Designing a minibinder against an ester cyclase

The binder covers a patch where several loops meet a helix and a strand on an ester cyclase from an Acidobacteriota bacterium. All the structures and binding outcomes described here are computational predictions, not measurements.

The target sequence is: MSAQNKAIVRRYFEEGWNQRKPAIMDELIAIDAIDHDPANPGVSPGPKGQKELLAKYTSAFPDTKFTLGDLIGDGDLVAVRWTVRGTHRGELQGIAPTGRQVNLTGIMIARIANGKIAETWSNWDALGMLQQLGVAARAEGA

The 70-residue starting binder is: SLRRFFQRRYARARRLLRLLERSLAAAEAGDEGGDPDDPFPLLPIKAKRWFIQVLEAFMKQYREAIEANQ

Predicted complex (target, then binder):
């Protein structure tokens, strides 16, 4: 049922990310789930990988806040368009805290199986993040 | 067309990858900041290596999308 599937994805962002509840990843993420995010290559499968991402980004941006826009269910797939905001207060990939704010957009598609997220595909503006942090020059659009 | 859209994304990512590889090589040689065309002179070596992996992953994704829209 697509309503149940959309609720799982909503809880992933609201409880996991916005409320900083890493234990929810054990409830929402299949043990062998695969995260396809080119901006975070090499993410470990399952809840372990999601907890590692949560820790990495919330330590760098302690005020991380996702806002969900369109949330669309079709069969076992859910697509979400999100915006994320945060202030760079901790180290990120060797980048010392800059104190700058980021505002980034992205899309995630999640496949739900047996009431859990089994696979995700995400795209978001990682270069834009570096530019907003002041550690990369602004590139032309297109 | 979708094919041309992904072709432009791939070309941009490849150009950035080449610039970042040069930026990394300069940083490893102790020559940071000498190239005015380097968009990453302040990015630490660890971050340069990480973002190389990111750009490579994007290029793979775009190449697959181009092939799917042939």
């Amino acid at each position: 049922m697509s309503a149940q599937n959309k609720a799982i994805v909503r809880r992933y962002f609201e409880e996991g990310w916005n409320q900083r509840k890493p234990a929810i990843m054990d409830e929402l993420i299949a043990i062998d789930a695969i995260d396809h995010d080119p901006a975070n290559p090499g993410v470990s499968p399952g809840p372990k990988g999601q907890k590692e991402l949560l820790a990495k980004y919330t330590s760098a941006f302690p005020d991380t806040k996702f806002t969900l826009g369109d949330l669309i269910g079709d069969g076992d797939l859910v697509a979400v368009r999100w915006t994320v905001r945060g202030t760079h207060r901790g180290e990120l990939q060797g980048i010392a805290p800059t104190g700058r704010q980021v505002n980034l957009t992205g899309i995630m598609i999640a496949r739900i199986a047996n009431g859990k997220i089994a696979e995700t595909w995400s795209n978001w503006d990682a270069l834009g993040m570096l530019q907003q942090l002041g550690v990369a020059a602004r590139a032309e659009g297109a | 067309s979708l094919r041309r859209f992904f072709q432009r994304r791939y070309a941009r990512a490849r150009r950035l990858l080449r610039l970042l590889e040069r930026s990394l090589a300069a940083a490893e040689a102790g020559d940071e900041g000498g190239d005015p065309d380097d968009p990453f002179p302040l990015l630490p070596i660890k971050a340069k290596r990480w973002f190389i992996q990111v750009l490579e992953a994007f290029m793979k994704q775009y190449r697959e999308a181009i092939e799917a829209n042939q």

The binder's loop lies along target residues G94, I95 and V135 to A137, while its second helix crosses Q93, A126, L127 and L130 to reach P38 and N123. Each candidate makes substitutions in the incumbent, the best binder so far, and is compared with it.

What happens with A57L, where the binder's alanine rests against target P38? The calculation disfavors it. Leucine reaches target P41 as well, and binder W50 gains contacts, but binder V54 loses P41. These shifts do not clearly explain the result.

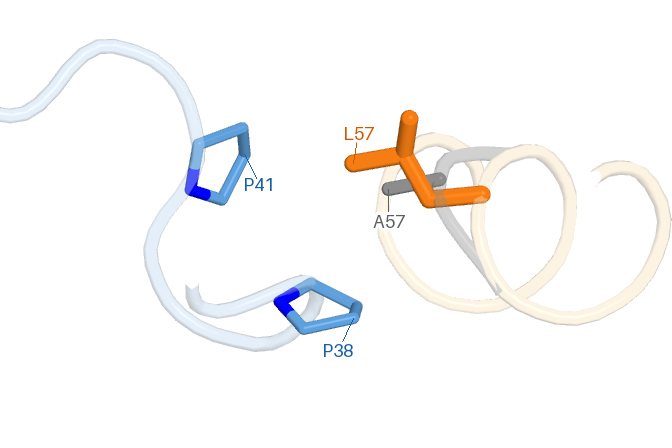
A57L beside target P38 and P41, with the old side chain gray, the new one orange and target residues blue. Here and below, any dashes link polar atoms that lie close in one sampled model; some don't hold up in repeat predictions, and the text doesn't count them.

How does L42F with Q61K fare, given that binder L42 grazes target G134 and Q61 hydrogen-bonds to target N123? The predicted loss is large. No reliable bound arrangement emerges, and the blame cannot be divided between the substitutions.

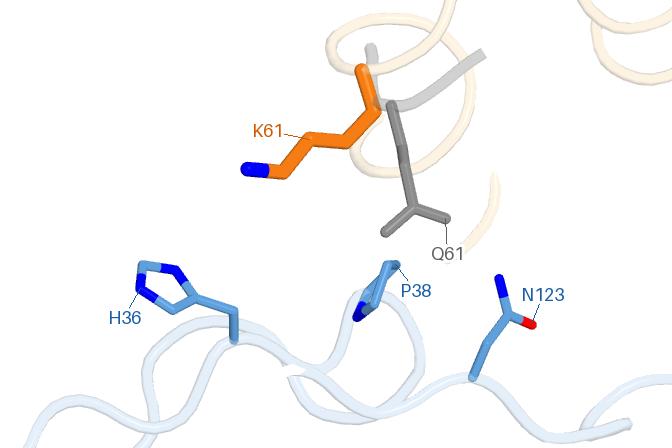
Q61K with target H36, P38 and N123.

Binder F58 leans on target P38, so what does F58E do? It is expected to enhance affinity, and it becomes the incumbent. Glutamate keeps the P38 contact. Binder V54 loses target P41, while W50 gains target M129, L130 and a hydrogen bond to the A39 backbone. Position 58 may be exposed enough to suit a charged, helix-friendly residue better than a ring.

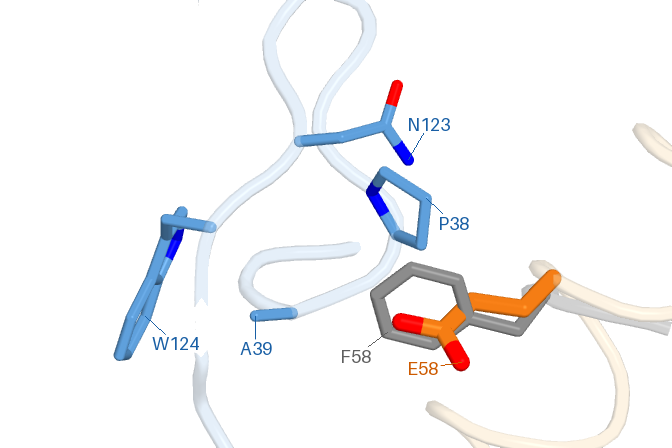
F58E with target P38, A39, N123 and W124.

What about G34D, at a binder loop glycine with no lasting target contact? The prediction is essentially unchanged, and the incumbent stays. Aspartate also finds no partner, probably because it lies away from the interface, and binder K46 loses target G94 at no evident cost.

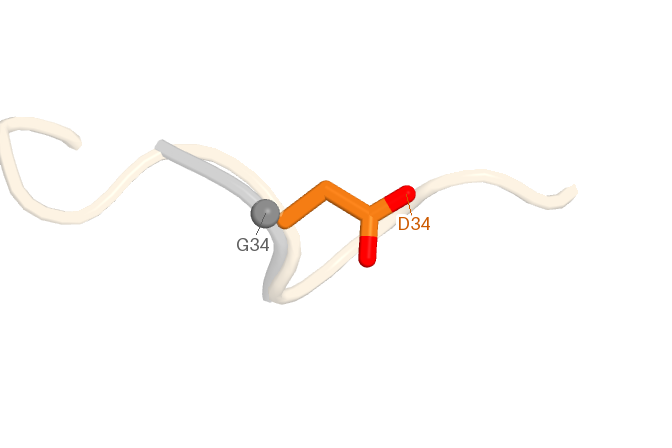
G34D, with no target residue near enough to draw.

Binder A47 touches target Q93 and I95 and shares a backbone hydrogen bond with Q93. What follows from A47G? The modelled interface improves, and the substitution is kept. Glycine retains only the hydrogen bond, while binder L42 now meets target V135. Glycine usually weakens a helix, but here removing the methyl group may let the backbones fit together more comfortably.

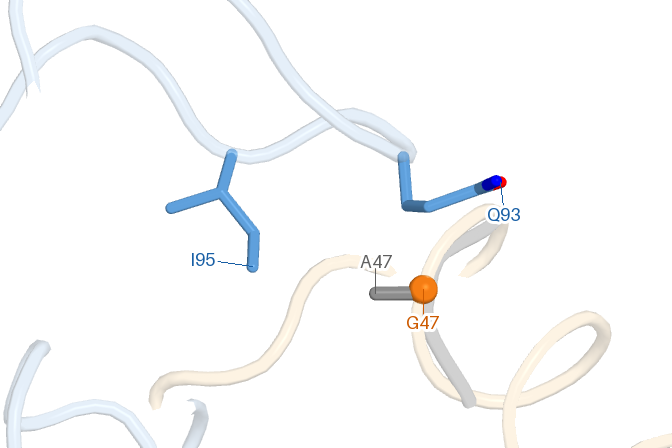
A47G with target Q93 and I95.

How does Q61F compare, when the binder's glutamine now touches target P38 as well as bonding to N123? The predicted effect is negative. Phenylalanine holds neither partner. Its ring cannot replace an amide's hydrogen bond, which is the likely cost.

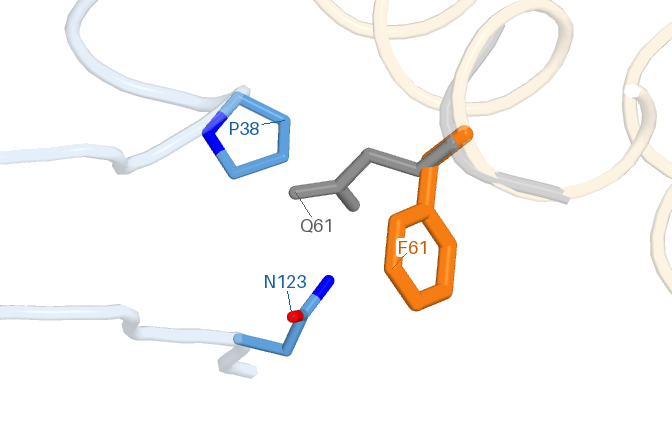
Q61F with target P38 and N123.

Binder W50 bonds to the target's A39 backbone and lies against Q93, M129 and L130, and binder V54 touches A39. What comes of W50Y with V54S? The pair is expected to reduce affinity. Tyrosine keeps the A39 bond and Q93, touches target P41 and bonds to target N40 and K56, while serine bonds to the target's P38 backbone. Yet position 50 gives up M129 and L130, binder F51 trades target A126 and L127 for Q93, and E58 leaves P38. The added hydrogen bonds apparently cannot repay the lost nonpolar contact, though neither substitution is tested alone.

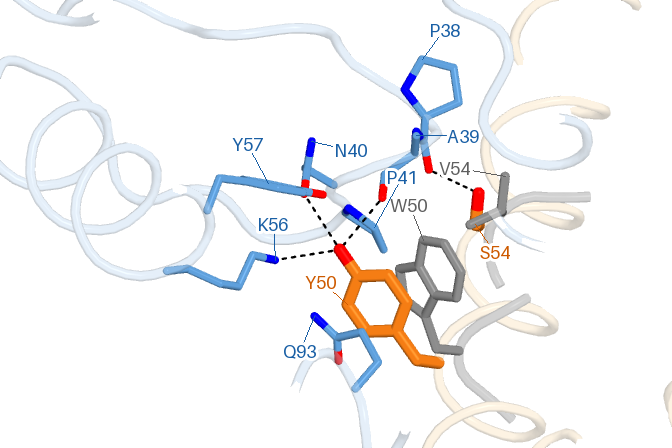
W50Y and V54S with target P38, A39, N40, P41, K56, Y57 and Q93.

What of L16F with L43I, where binder L16 brushes target L127 and L43 nestles against target I95, L130 and V135? The modelled interface deteriorates sharply. Phenylalanine touches target L127 and A139, but isoleucine misses L130, and binder W50 loses M129, L130 and its A39 bond. The hydrophobic center seems to loosen, though this pair cannot show which substitution is responsible.

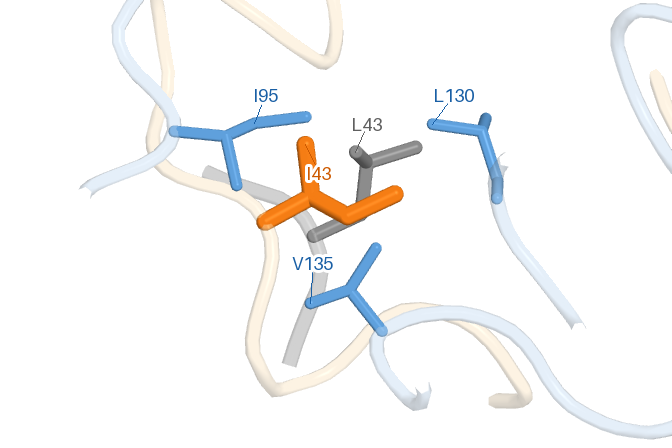
L43I with target I95, L130 and V135.

Binder E58 sits against target P38 in the second helix, so how does E58P do? The calculation strongly disfavors it. Proline scarcely reaches P38, and binder Q61 loses its N123 bond, although W50 and Q53 gain contacts with target A39 and P41, respectively. Lacking a backbone NH, proline probably distorts this stretch of helix.

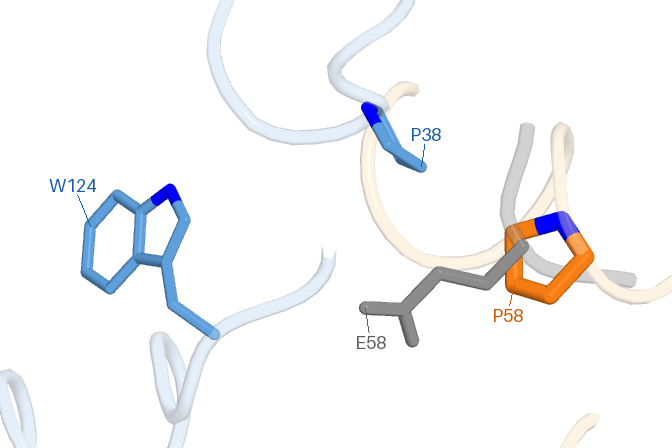
E58P with target P38 and W124.

What does L16F do alone, replacing the binder leucine that skims target L127? It brings a large predicted loss. The ring makes no persistent target contact and may disturb how the binder's first helix is seated. This alone could account for the earlier result with L43I, whose own effect remains unknown.

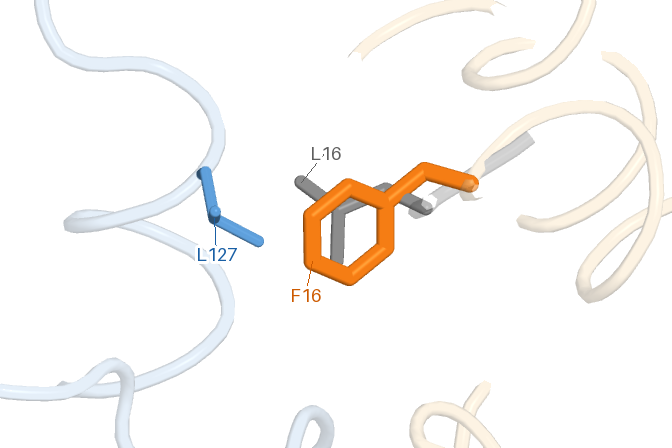
L16F with target L127.

And L16V, a smaller side chain at that same light contact with target L127? The predicted effect is negative, though milder than with phenylalanine. Valine also fails to hold the target. With larger and smaller residues both disfavored, leucine's shape and preference for helices plausibly matter.

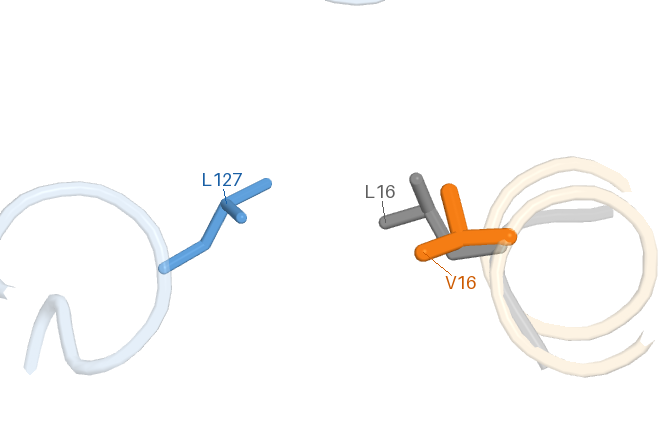
L16V with target L127.

Binder F51 covers target A126, L127 and L130, and V54 meets target A39. What is the result of F51I with V54L? The pair is expected to reduce affinity greatly. The calculation cannot place the binder with confidence. Both replacements are hydrophobic, so shape is the likely issue, at one position or both.

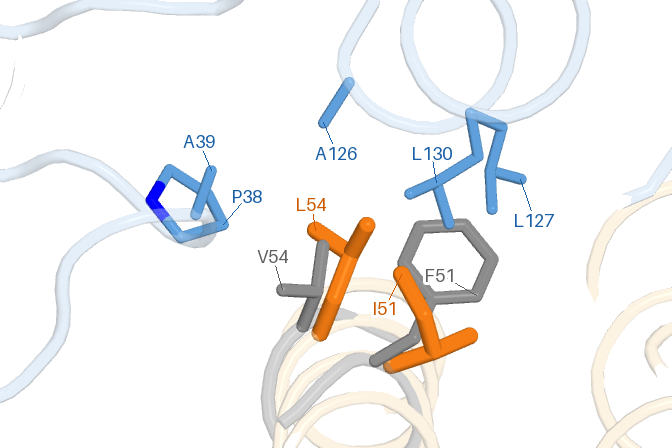
F51I and V54L with target P38, A39, A126, L127 and L130.

What happens with F40Y and L43R, where binder F40 touches target A136 and L43 lies among target I95, L130 and V135? The predicted effect is strongly negative. No dependable complex is found. Burying arginine's charge among nonpolar residues would be costly, but the tyrosine may also contribute.

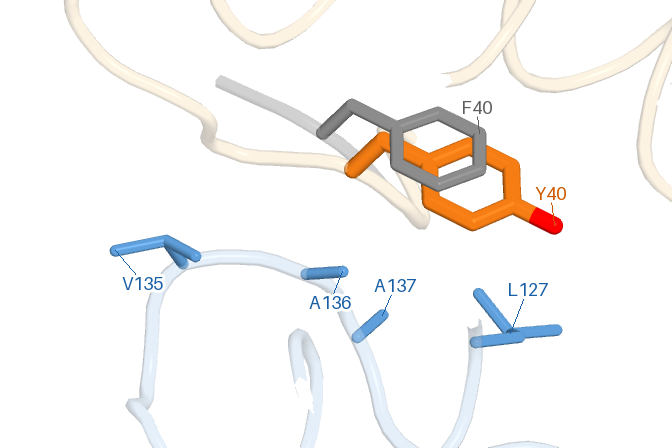
F40Y with target L127, V135, A136 and A137.

How does L43Q alone fare at that contact with target I95, L130 and V135? Here too the predicted loss is large, and the binder's placement is uncertain. Glutamine is uncharged and near leucine in size, which suggests that polarity itself is unwelcome here.

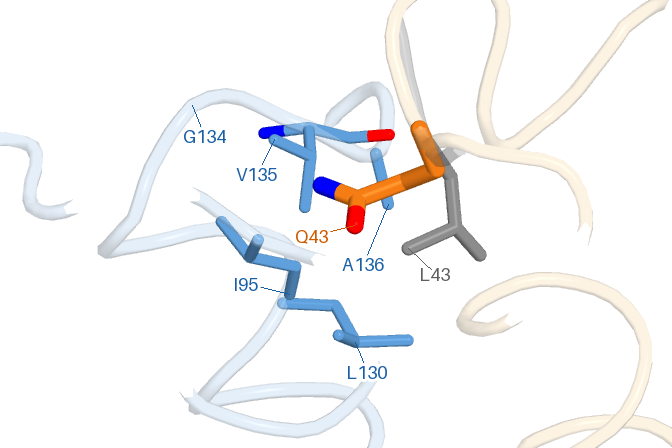
L43Q, overlaid on the incumbent's pose, with target I95, L130, G134, V135 and A136.

Binder L20 has no regular target contact, and A57 rests on target P38. What does L20A with A57L give? The calculation favors the pair, which becomes the incumbent. A20 stays clear of the target, L57 spans P38 and P41, binder Q53 also reaches P41, and W50 adds target A39 and A126. Broader cover of the prolines may help, but A57L alone was disfavored in the starting binder. The difference could come from L20A or from the substitutions adopted since, so neither change earns sole credit.

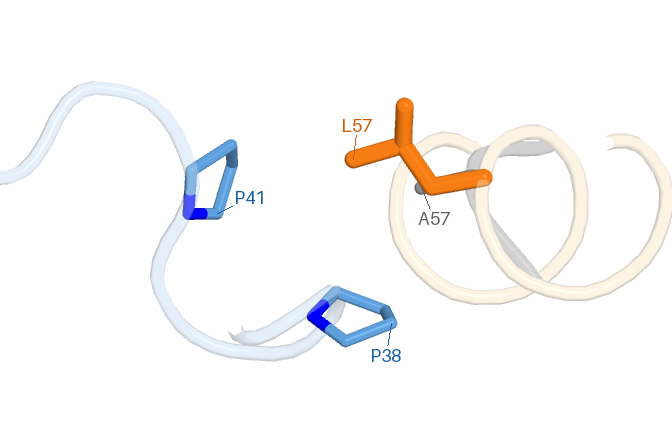
A57L with target P38 and P41.

What about L19M, at a leucine of the binder's first helix with no stable target contact? There is no appreciable predicted change, so the incumbent stands. Methionine likewise stays unengaged, as might be expected of a similar residue outside the interface.

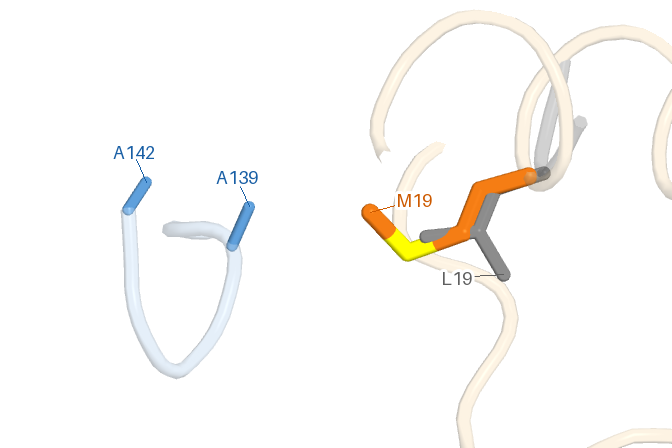
L19M with target A139 and A142.

How does L43V compare with the binder leucine that touches target I95, L130 and V135? The calculation rates them about equally, and leucine is retained. Valine touches only V135 but adds a backbone hydrogen bond to it. That bond may offset the shorter reach, while the side chain remains nonpolar.

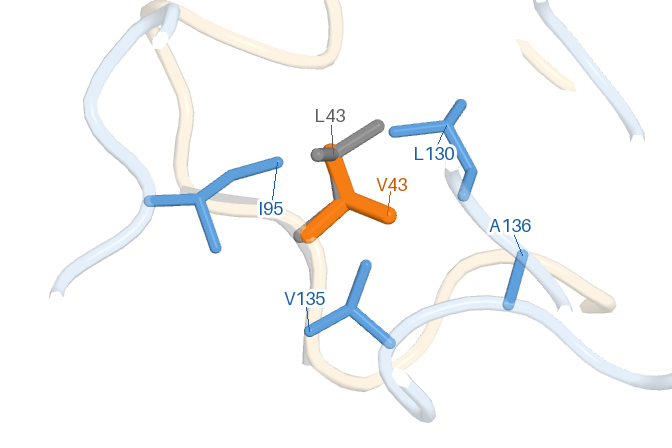
L43V with target I95, L130, V135 and A136.

The best design overall carries L20A, A47G, A57L and F58E. The calculation favors it strongly over the start and models its interface with confidence.

Its sequence is: SLRRFFQRRYARARRLLRLAERSLAAAEAGDEGGDPDDPFPLLPIKGKRWFIQVLELEMKQYREAIEANQ

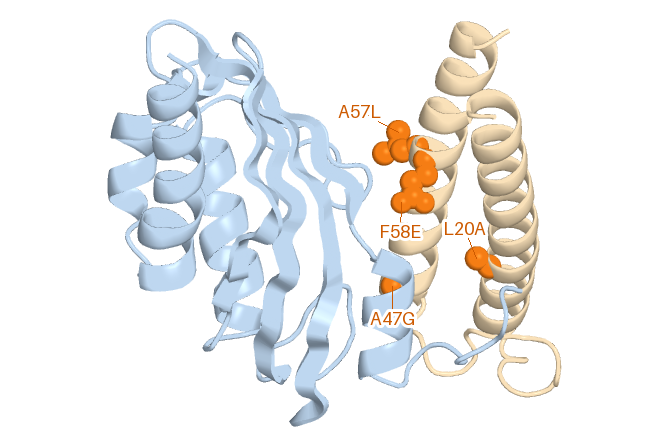
The final complex, with the target pale blue, the binder pale orange and side chains that differ from the start as orange spheres.

What does this target want from a binder? The predictions favor a hydrophobic center, with binder L43, W50 and F51 gathered around target L130 and its neighbors. Position 43 needs a nonpolar side chain, with leucine and valine comparable. Tryptophan and phenylalanine are best kept at 50 and 51, and valine at 54, although these were changed only in pairs. Leucine is preferred at 16, beside target L127.

Around that center, the predictions favor glycine at binder 47 against target Q93, glutamate at 58 beside P38, and glutamine at 61 bonding to N123. Leucine at 57 covers the target's prolines, but is favored only in the later design, together with alanine at 20. The final model also has a salt bridge from binder K46 to target E91 and a backbone bond from binder P39 to target A137, neither probed directly. The changes predicted to be worth avoiding are polar residues at 43, phenylalanine or valine at 16, proline at 58, phenylalanine at 61, and trading central nonpolar contact for extra hydrogen bonds.